Target: putative ABC transporter ATP-binding protein YlmA, from Mycobacteriaceae: MLGRWRERYEDVDYHQAIDMLESLGAEHLADRSYGTLSEGERKRVLIARALMTDPELLLLDEPAAGLDLGGREELVARLADLAADPDAPALVLVTHHVEEIPPGFSHCMLLSEGEVVAAGLLSDVLTADNLSAAFGQSIALDVIDGRYFARRTRARAAHRRRA

Starting nanobody binder, numbered sequentially along its chain: QVQLQESGGGVVGPGGSLRLACAFSGRIDLIKVAAWFRQTPGEERDFVAAIRWRSGSTSYGDFVEGRFTITRDNAKNTVNLQMNFLKPEDTADYYCAALVLGPDYISLMYWGQGTQVTVSS

Computed backbone of the complex, before any changes:
């Protein structure tokens, strides 16, 4: 009885795990050893495993760290799908890079030197002026198709030459 | 709400000095960061300097090159920008700003009216 219960439980968990991997674009990883996965593949598998617990809140601490551009953009796309899913948990993303913020996130909190210095709606908080004041450097910010792109402004030498 | 008033702008020759001041009033207990920005007509606003309200930590835009110093006078509720070795390219309208976080976790940037700095050749 116990062995049959575990077999049935494991079968159900396997199907749920495959469904979660599909939602993260990682269904092809279901049969591979974890040790053979790339860093991006490992990140998606770990997120899928966390979702199997049916959490009310999912905290993602620098989930794109160590990923190349392709791995980062794939993760961002899958997190955007998750953010749009009304059955998904609430998402909290911790990042040092505004480019990693998926479309569909609504709020943010800026921390500097261990202190919250700004908070509120993404569109109100993520501005060039707020980022420049909060982090103490010249920052330009563009928003394209719901994505944020930040650059440090380095016009000092060019500005002098053109004046 | 927070109110800001700049003063100290004017005309100086190259290599001269000016001291800008920004007086704060209202809910100054909600200020997280005080900053100076500058703008020339037709250009984007440039970050000049910032001071963290609680810690006093300071930072500067790259073009400052050690020539400016931001300080806070807690007794007078002012933030000052000492500008030394001024160059013609420092000519701009200078704005003080405050990044404020309310108890409702809603942030706003408050701006002064600006003060003109002209470095004449």
């Amino acid at each position: 009885m116990l062995g049959r219960w575990r077999e049935r439980y494991e079968d159900v968990d396997y199907h749920q795990a495959i469904d979660m991997l599909e939602s993260l674009g990682a269904e092809h990883l279901a049969d591979r050893s974890y040790g053979t996965l790339s860093e991006g593949e490992r990140k998606r598998v770990l997120i899928a495993r966390a979702l199997m617990t049916d959490p009310e809140l999912l905290l993602l601490d620098e989930p794109a760290a160590g990923l190349d551009l392709g791995g980062r953009e794939e993760l961002v796309a899958r997190l955007a799908d998750l953010a749009a899913d009304p059955d998904a948990p609430a998402l909290v993303l911790v990042t040092h890079h505004v480019e990693e913020i998926p479309p569909g996130f609504s709020h943010c909190m800026l921390l500097s030197e261990g202190e919250v210095v700004a908070a509120g709606l993404l569109s109100d908080v993520l501005t060039a002026d707020n980022l420049s004041a909060a982090f103490g450097q010249s920052i330009a910010l563009d928003v394209i198709d719901g994505r944020y792109f930040a650059r440090r402004t380095r016009a000092r030498a060019a500005h002098r030459r053109r004046a | 709400q927070v109110q800001l008033q700049e003063s100290g702008g004017g005309v100086v020759g190259p290599g001269g000095s000016l001291r800008l001041a920004c007086a704060f009033s209202g809910r100054i207990d909600l200020i997280k960061v005080a900053a100076w920005f500058r703008q020339t007509p037709g250009e984007e606003r440039d970050f000049v300097a910032a001071i963290r309200w609680r810690s006093g930590s300071t930072s500067y835009g790259d073009f400052v090159e050690g020539r400016f110093t931001i300080t806070r006078d807690n007794a007078k509720n002012t933030v000052n920008l000492q500008m030394n070795f001024l160059k013609p390219e420092d000519t701009a309208d200078y704005y003080c700003a405050a990044l404020v976080l309310g108890p409702d976790y809603i942030s706003l940037m408050y701006w002064g009216q600006g003060t003109q700095v002209t470095v004449s050749s």

All structures and effects described here come from computer prediction rather than measurement, and real binding may differ.

## Design 1

What happens when the binder takes R to G at position 52, S to H at 57, S to Q at 59 and Y to M at 105?

Prediction: The combination is computed to be strongly unfavorable. In the starting binder's CDR2, R52 hydrogen-bonds to target S112 and forms a salt bridge with E113, S57 hydrogen-bonds to E113, and S59 rests against G136. In CDR3, Y105 lies against target M109 and A119. The variant has no reliable pose, and no single substitution can be blamed.

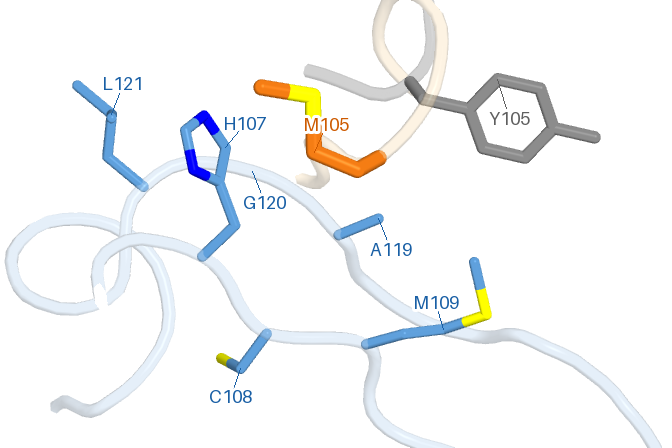
Y to M at position 105, overlaid on the earlier pose near target M109 and A119, with the old side chain gray, the new one orange and target residues blue. Only one of the repeated predictions is pictured each time, with dashes for its possible hydrogen bonds; the discussion ignores those that don't recur across predictions.

## Design 2

How does CDR3 respond to L to Y at position 99 and Y to M at 105?

Prediction: This pair is computed to be highly unfavorable, and the binder finds no dependable placement. L99 originally fits against target A118 and N130, where tyrosine may be too bulky. Losing the ring at 105 could also be responsible.

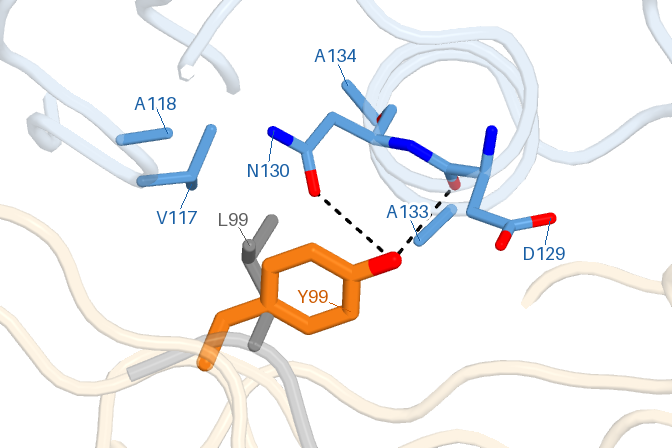
L to Y at position 99, with target A118 and N130.

## Design 3

What does R to F at position 52 do alone?

Prediction: It is computed to be unfavorable. Phenylalanine touches target S112, E113 and V117 but cannot reproduce arginine's hydrogen bonds or salt bridge, suggesting that this acidic loop prefers a polar, positive partner. Binder Y105 also loses its packing on target M109 and A119.

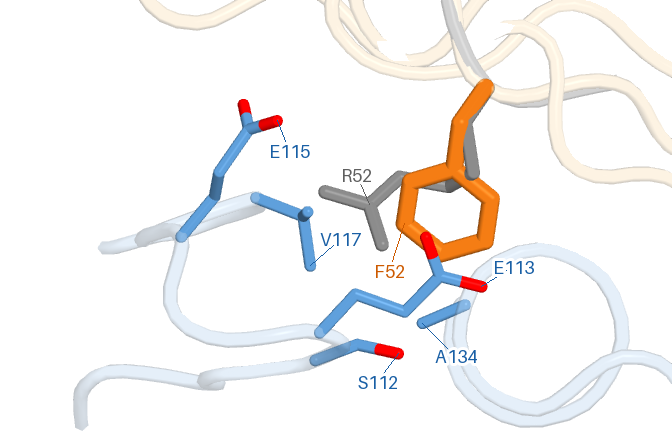
R to F at position 52, with target S112, E113 and V117.

## Design 4

What follows from V to I at position 33, in CDR1?

Prediction: The substitution is computed to be favorable, and this design becomes the current lead. Isoleucine keeps valine's contacts with target V117 and A133 and also reaches A134, while binder F47 gains contact with A133. The extra carbon probably fills nonpolar space between the target's strand and helix.

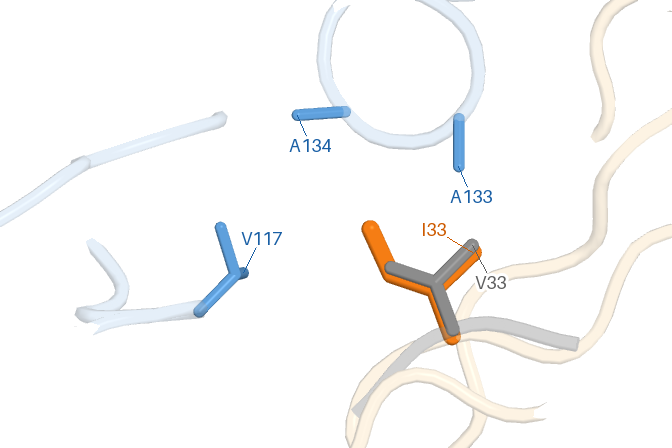
V to I at position 33, with target V117, A133 and A134.

## Design 5

How does the current lead fare with I to N at position 106 and M to T at 109?

Prediction: Together they are computed to be favorable, and both carry forward. In CDR3, binder M109 lies against target D129, whereas T109 hydrogen-bonds to N130. Position 106 only grazes the target either way, and binder K32 gains packing on target E115. A small polar side chain plausibly suits this polar stretch of helix, though neither substitution is tested alone.

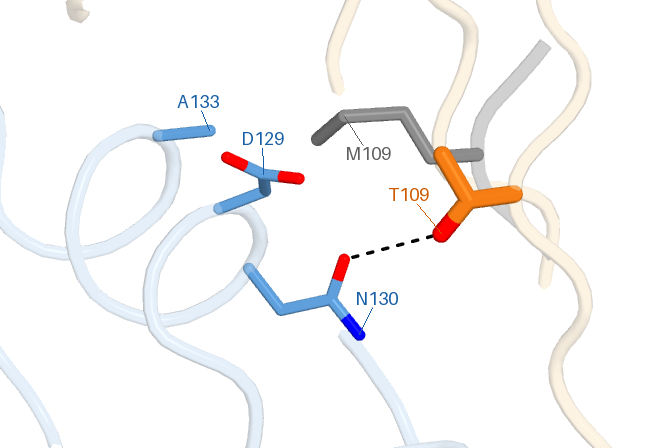
M to T at position 109, with target D129 and N130.

## Design 6

What about I to L at position 33, L to M at 99, S to F at 107 and T to Q at 109?

Prediction: The set is computed to be unfavorable. L33 keeps target A133 but loses V117 and A134, and M99 trades A118 for V117 and N130. F107 touches A118 and N130 but lacks serine's hydrogen bonds to the A119 backbone, while Q109 still bonds to N130. Poorer packing at 33 and the broken backbone pairing are both plausible causes.

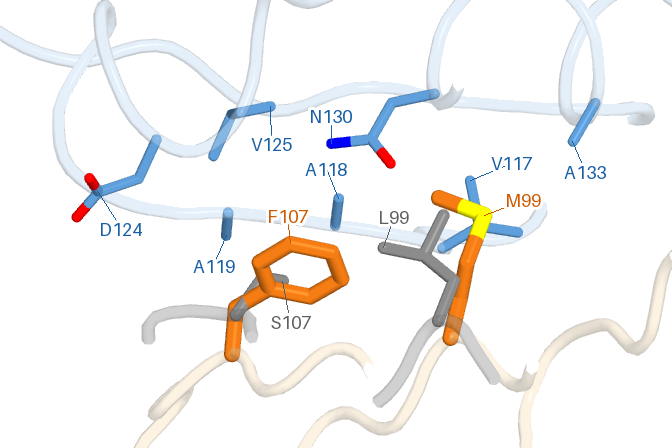
S to F at position 107 and L to M at 99, with target V117, A118, A119 and N130.

## Design 7

What comes of K to Y at position 32 with N to W at 106?

Prediction: A strongly unfavorable effect is computed, with no trustworthy pose. In the current lead, K32 lies against target V117 and forms a salt bridge with E115, which tyrosine cannot make. Tryptophan might also crowd the target near A119 and G120.

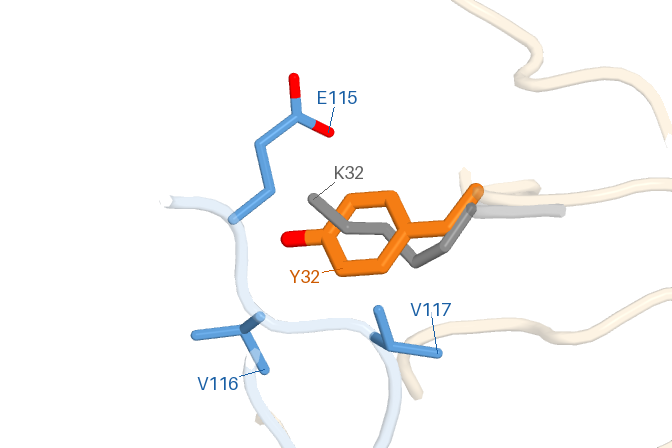
K to Y at position 32, with target E115, V116 and V117.

## Design 8

Does R to K at position 54, in CDR2, matter?

Prediction: It is computed to be neutral and is not kept. Both side chains are positive and only brush target E115, so little seems to depend on the choice.

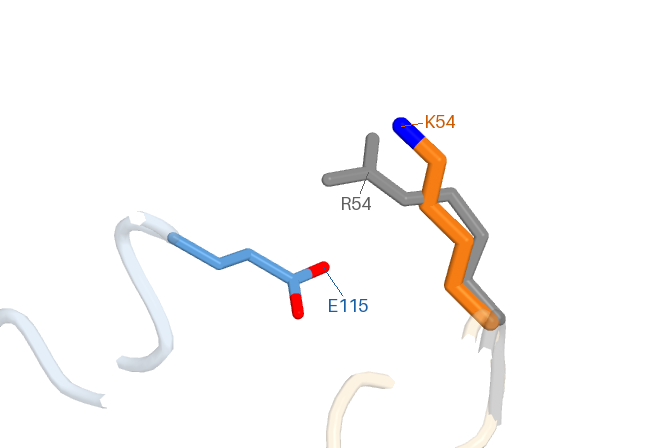
R to K at position 54, with target E115.

## Design 9

What is the effect of R to E at position 52, S to D at 57, S to N at 59 and N to E at 106?

Prediction: The group is computed to be very unfavorable, leaving the binder's placement uncertain. The R52 salt bridge to target E113 is no longer possible, and acids at 52 and 57 would face that same glutamate. Repulsion is a likely explanation, although the other substitutions may contribute.

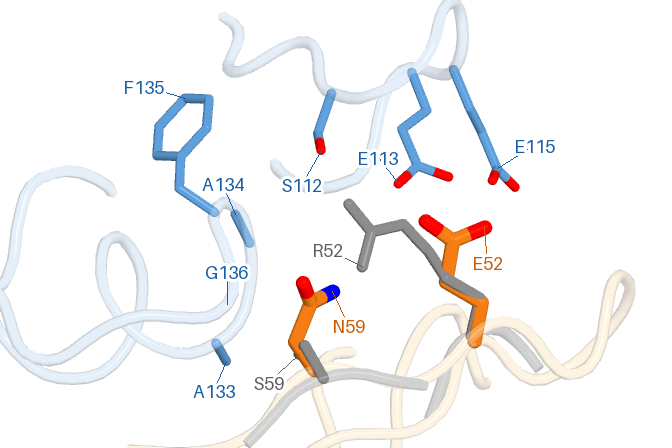
R to E at position 52 and S to N at 59, overlaid on the earlier pose near target E113, E115 and G136.

## Design 10

How do I to T at position 33 and R to T at 52 work out?

Prediction: They are computed to be strongly unfavorable. T33 retains only target A133, and T52 just skims E113, without arginine's bonds to S112, E113 and A134. The binder shifts, and its L99 and L101 leave target A118. The shorter side chains probably provide too little anchoring.

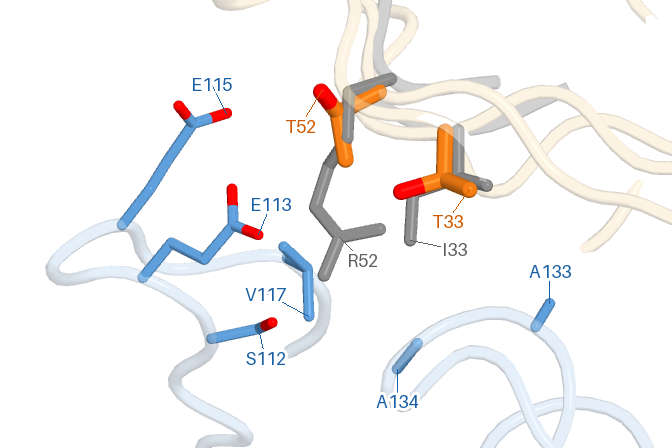
R to T at position 52 and I to T at 33, with target S112, E113, V117 and A133.

## Design 11

What does G to Y at position 102 change?

Prediction: The effect is computed to be neutral, so the current lead stands. Neither residue at this CDR3 position makes lasting contact with the target, which may explain why a large ring is tolerated.

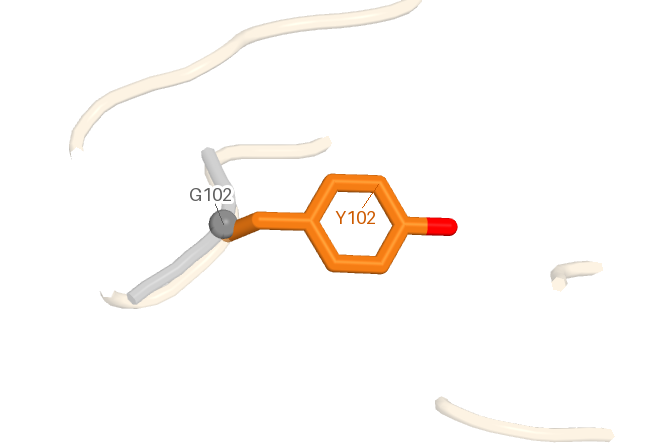
G to Y at position 102, with no target residue near enough to draw.

## Design 12

What results from K to R at position 32 and S to T at 107?

Prediction: The pair is computed to make little difference and is not kept. R32 stays on target V117 but exchanges the E115 salt bridge for a hydrogen bond to the V116 backbone. T107 preserves serine's packing on A118 and bonds to A119, while binder L99 moves from A118 to N130. These exchanges appear to balance.

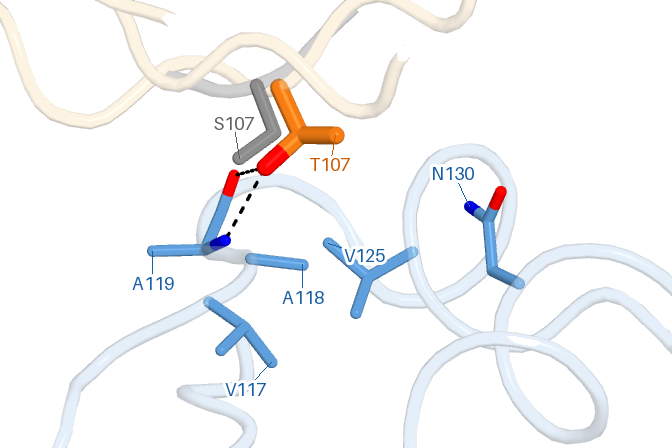
S to T at position 107, with target A118 and A119.

## Design 13

How does the binder do with S to K at position 57, L to I at 99, G to Y at 102 and L to F at 108?

Prediction: This combination is computed to be favorable and becomes the current lead. Where S57 only grazes target E113, K57 packs against it and forms a salt bridge, and binder R52 now pairs with target E115 instead. I99 touches N130 rather than A118, binder L101 loses A118 and A119, and positions 102 and 108 still lack steady contact. Better charge matching may explain the gain, but K57 is not tested alone.

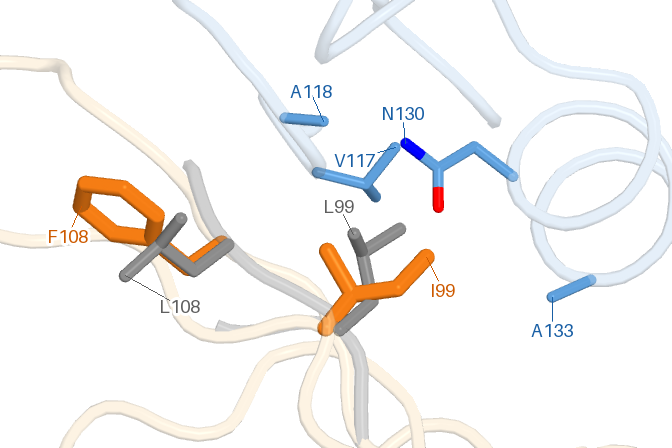
L to I at position 99 and L to F at 108, with target A118 and N130.

## Design 14

What happens with R to F at position 52 alongside N to Y at 106?

Prediction: The result is computed to be neutral, and neither is kept. F52 gives up arginine's polar bonds but lies against target S112, E113, V117 and A134, while Y106 only brushes A119. Phenylalanine may cost less than in design 3 because K57 now supplies a positive charge near E113, though other differences could matter.

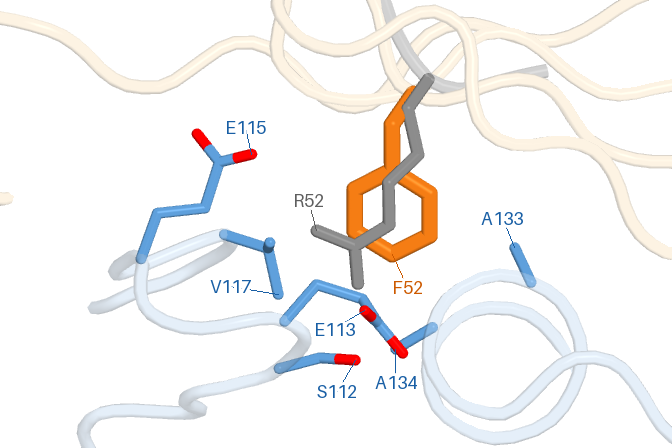
R to F at position 52, with target S112, E113, V117 and A134.

## Design 15

What does S to T at position 59 bring?

Prediction: No real change is computed, and serine stays. Both residues rest on target G136, so the added methyl group seems to offer little. Elsewhere, binder I99 and L101 gain packing on the target strand, while binder A50 loses target A133.

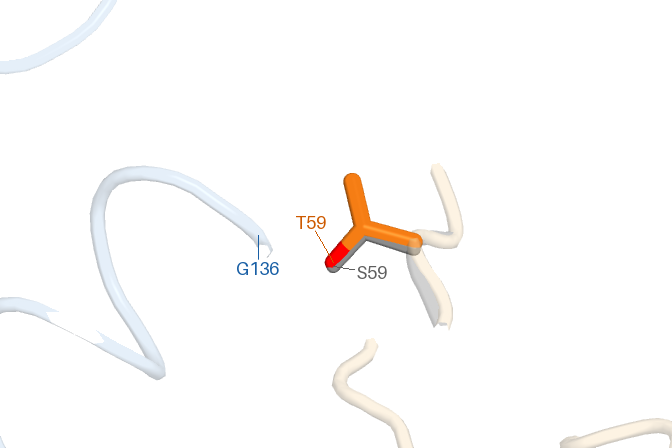
S to T at position 59, with target G136.

## Design 16

What follows from R to P at position 52, R to K at 54, N to R at 106 and S to G at 107?

Prediction: These are computed to be unfavorable. P52 lacks arginine's bonds and scarcely reaches target E113, which binder K57 no longer packs against. G107 keeps the backbone pairing with target A119 but loses serine's other bond and its A118 contact. Positions 54 and 106 remain peripheral, so the losses at 52 and 107 are the likelier causes.

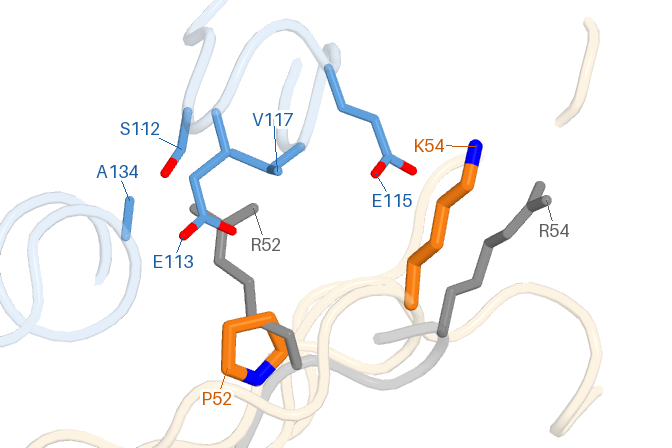
R to P at position 52 and R to K at 54, with target S112, E113 and E115.

## Design 17

What about A to F at position 50 with R to I at 52?

Prediction: The pair is computed to be strongly unfavorable, and no reliable pose emerges. In CDR2, A50 sits against target A133, where a ring may not fit. Isoleucine also cannot make arginine's bonds to target S112, E115 and A134.

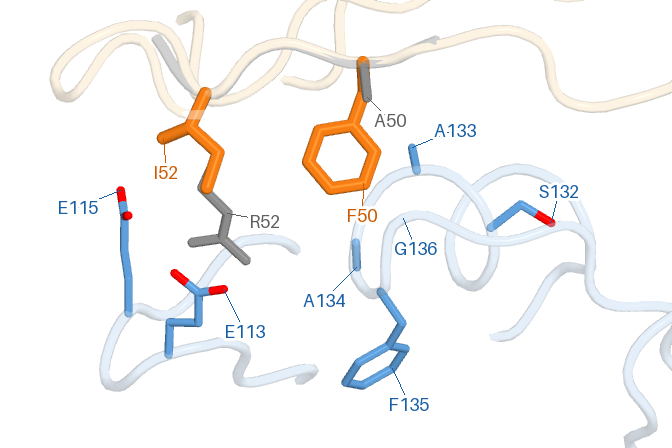
R to I at position 52 and A to F at 50, overlaid on the earlier pose near target E113, E115 and A133.

## What the predictions favor

Design 13 is the best overall, computed to be much more favorable than the start and with a confidently modelled interface. It carries I33, K57, I99, Y102, N106, F108 and T109.

Its sequence: QVQLQESGGGVVGPGGSLRLACAFSGRIDLIKIAAWFRQTPGEERDFVAAIRWRSGKTSYGDFVEGRFTITRDNAKNTVNLQMNFLKPEDTADYYCAAIVLYPDYNSFTYWGQGTQVTVSS

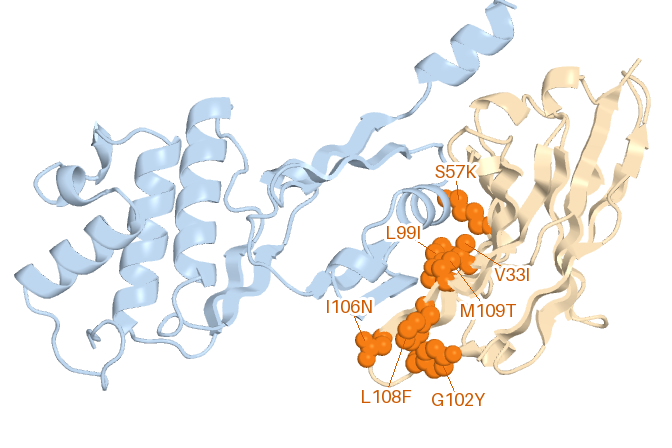
The final complex, with the target pale blue, the binder pale orange and side chains that differ from the start as orange spheres.

The predictions favor positive side chains at binder positions 32, 52 and 57, facing target E113 and E115, and isoleucine at 33 against V117, A133 and A134. In CDR3, they favor serine or threonine at 107 to pair with the A119 backbone, and a hydrogen-bonding residue such as threonine at 109 for N130. Binder I99 packs on N130, while L101 and Y105 cover the strand around V116.

The unchanged framework also contributes: binder F47 lies across target S132, A133 and the following loop, F37 and W111 touch D129, and E43, R45 and D62 form salt bridges with target R160, D129 and R152, respectively. Binder positions 54, 59 and 102 tolerate the single substitutions tried.

The predictions argue against acids facing E113, short side chains at 52, leucine or threonine at 33, and aromatic rings at 32, 50, 99 or 107, although each of these appears only in combination with other substitutions.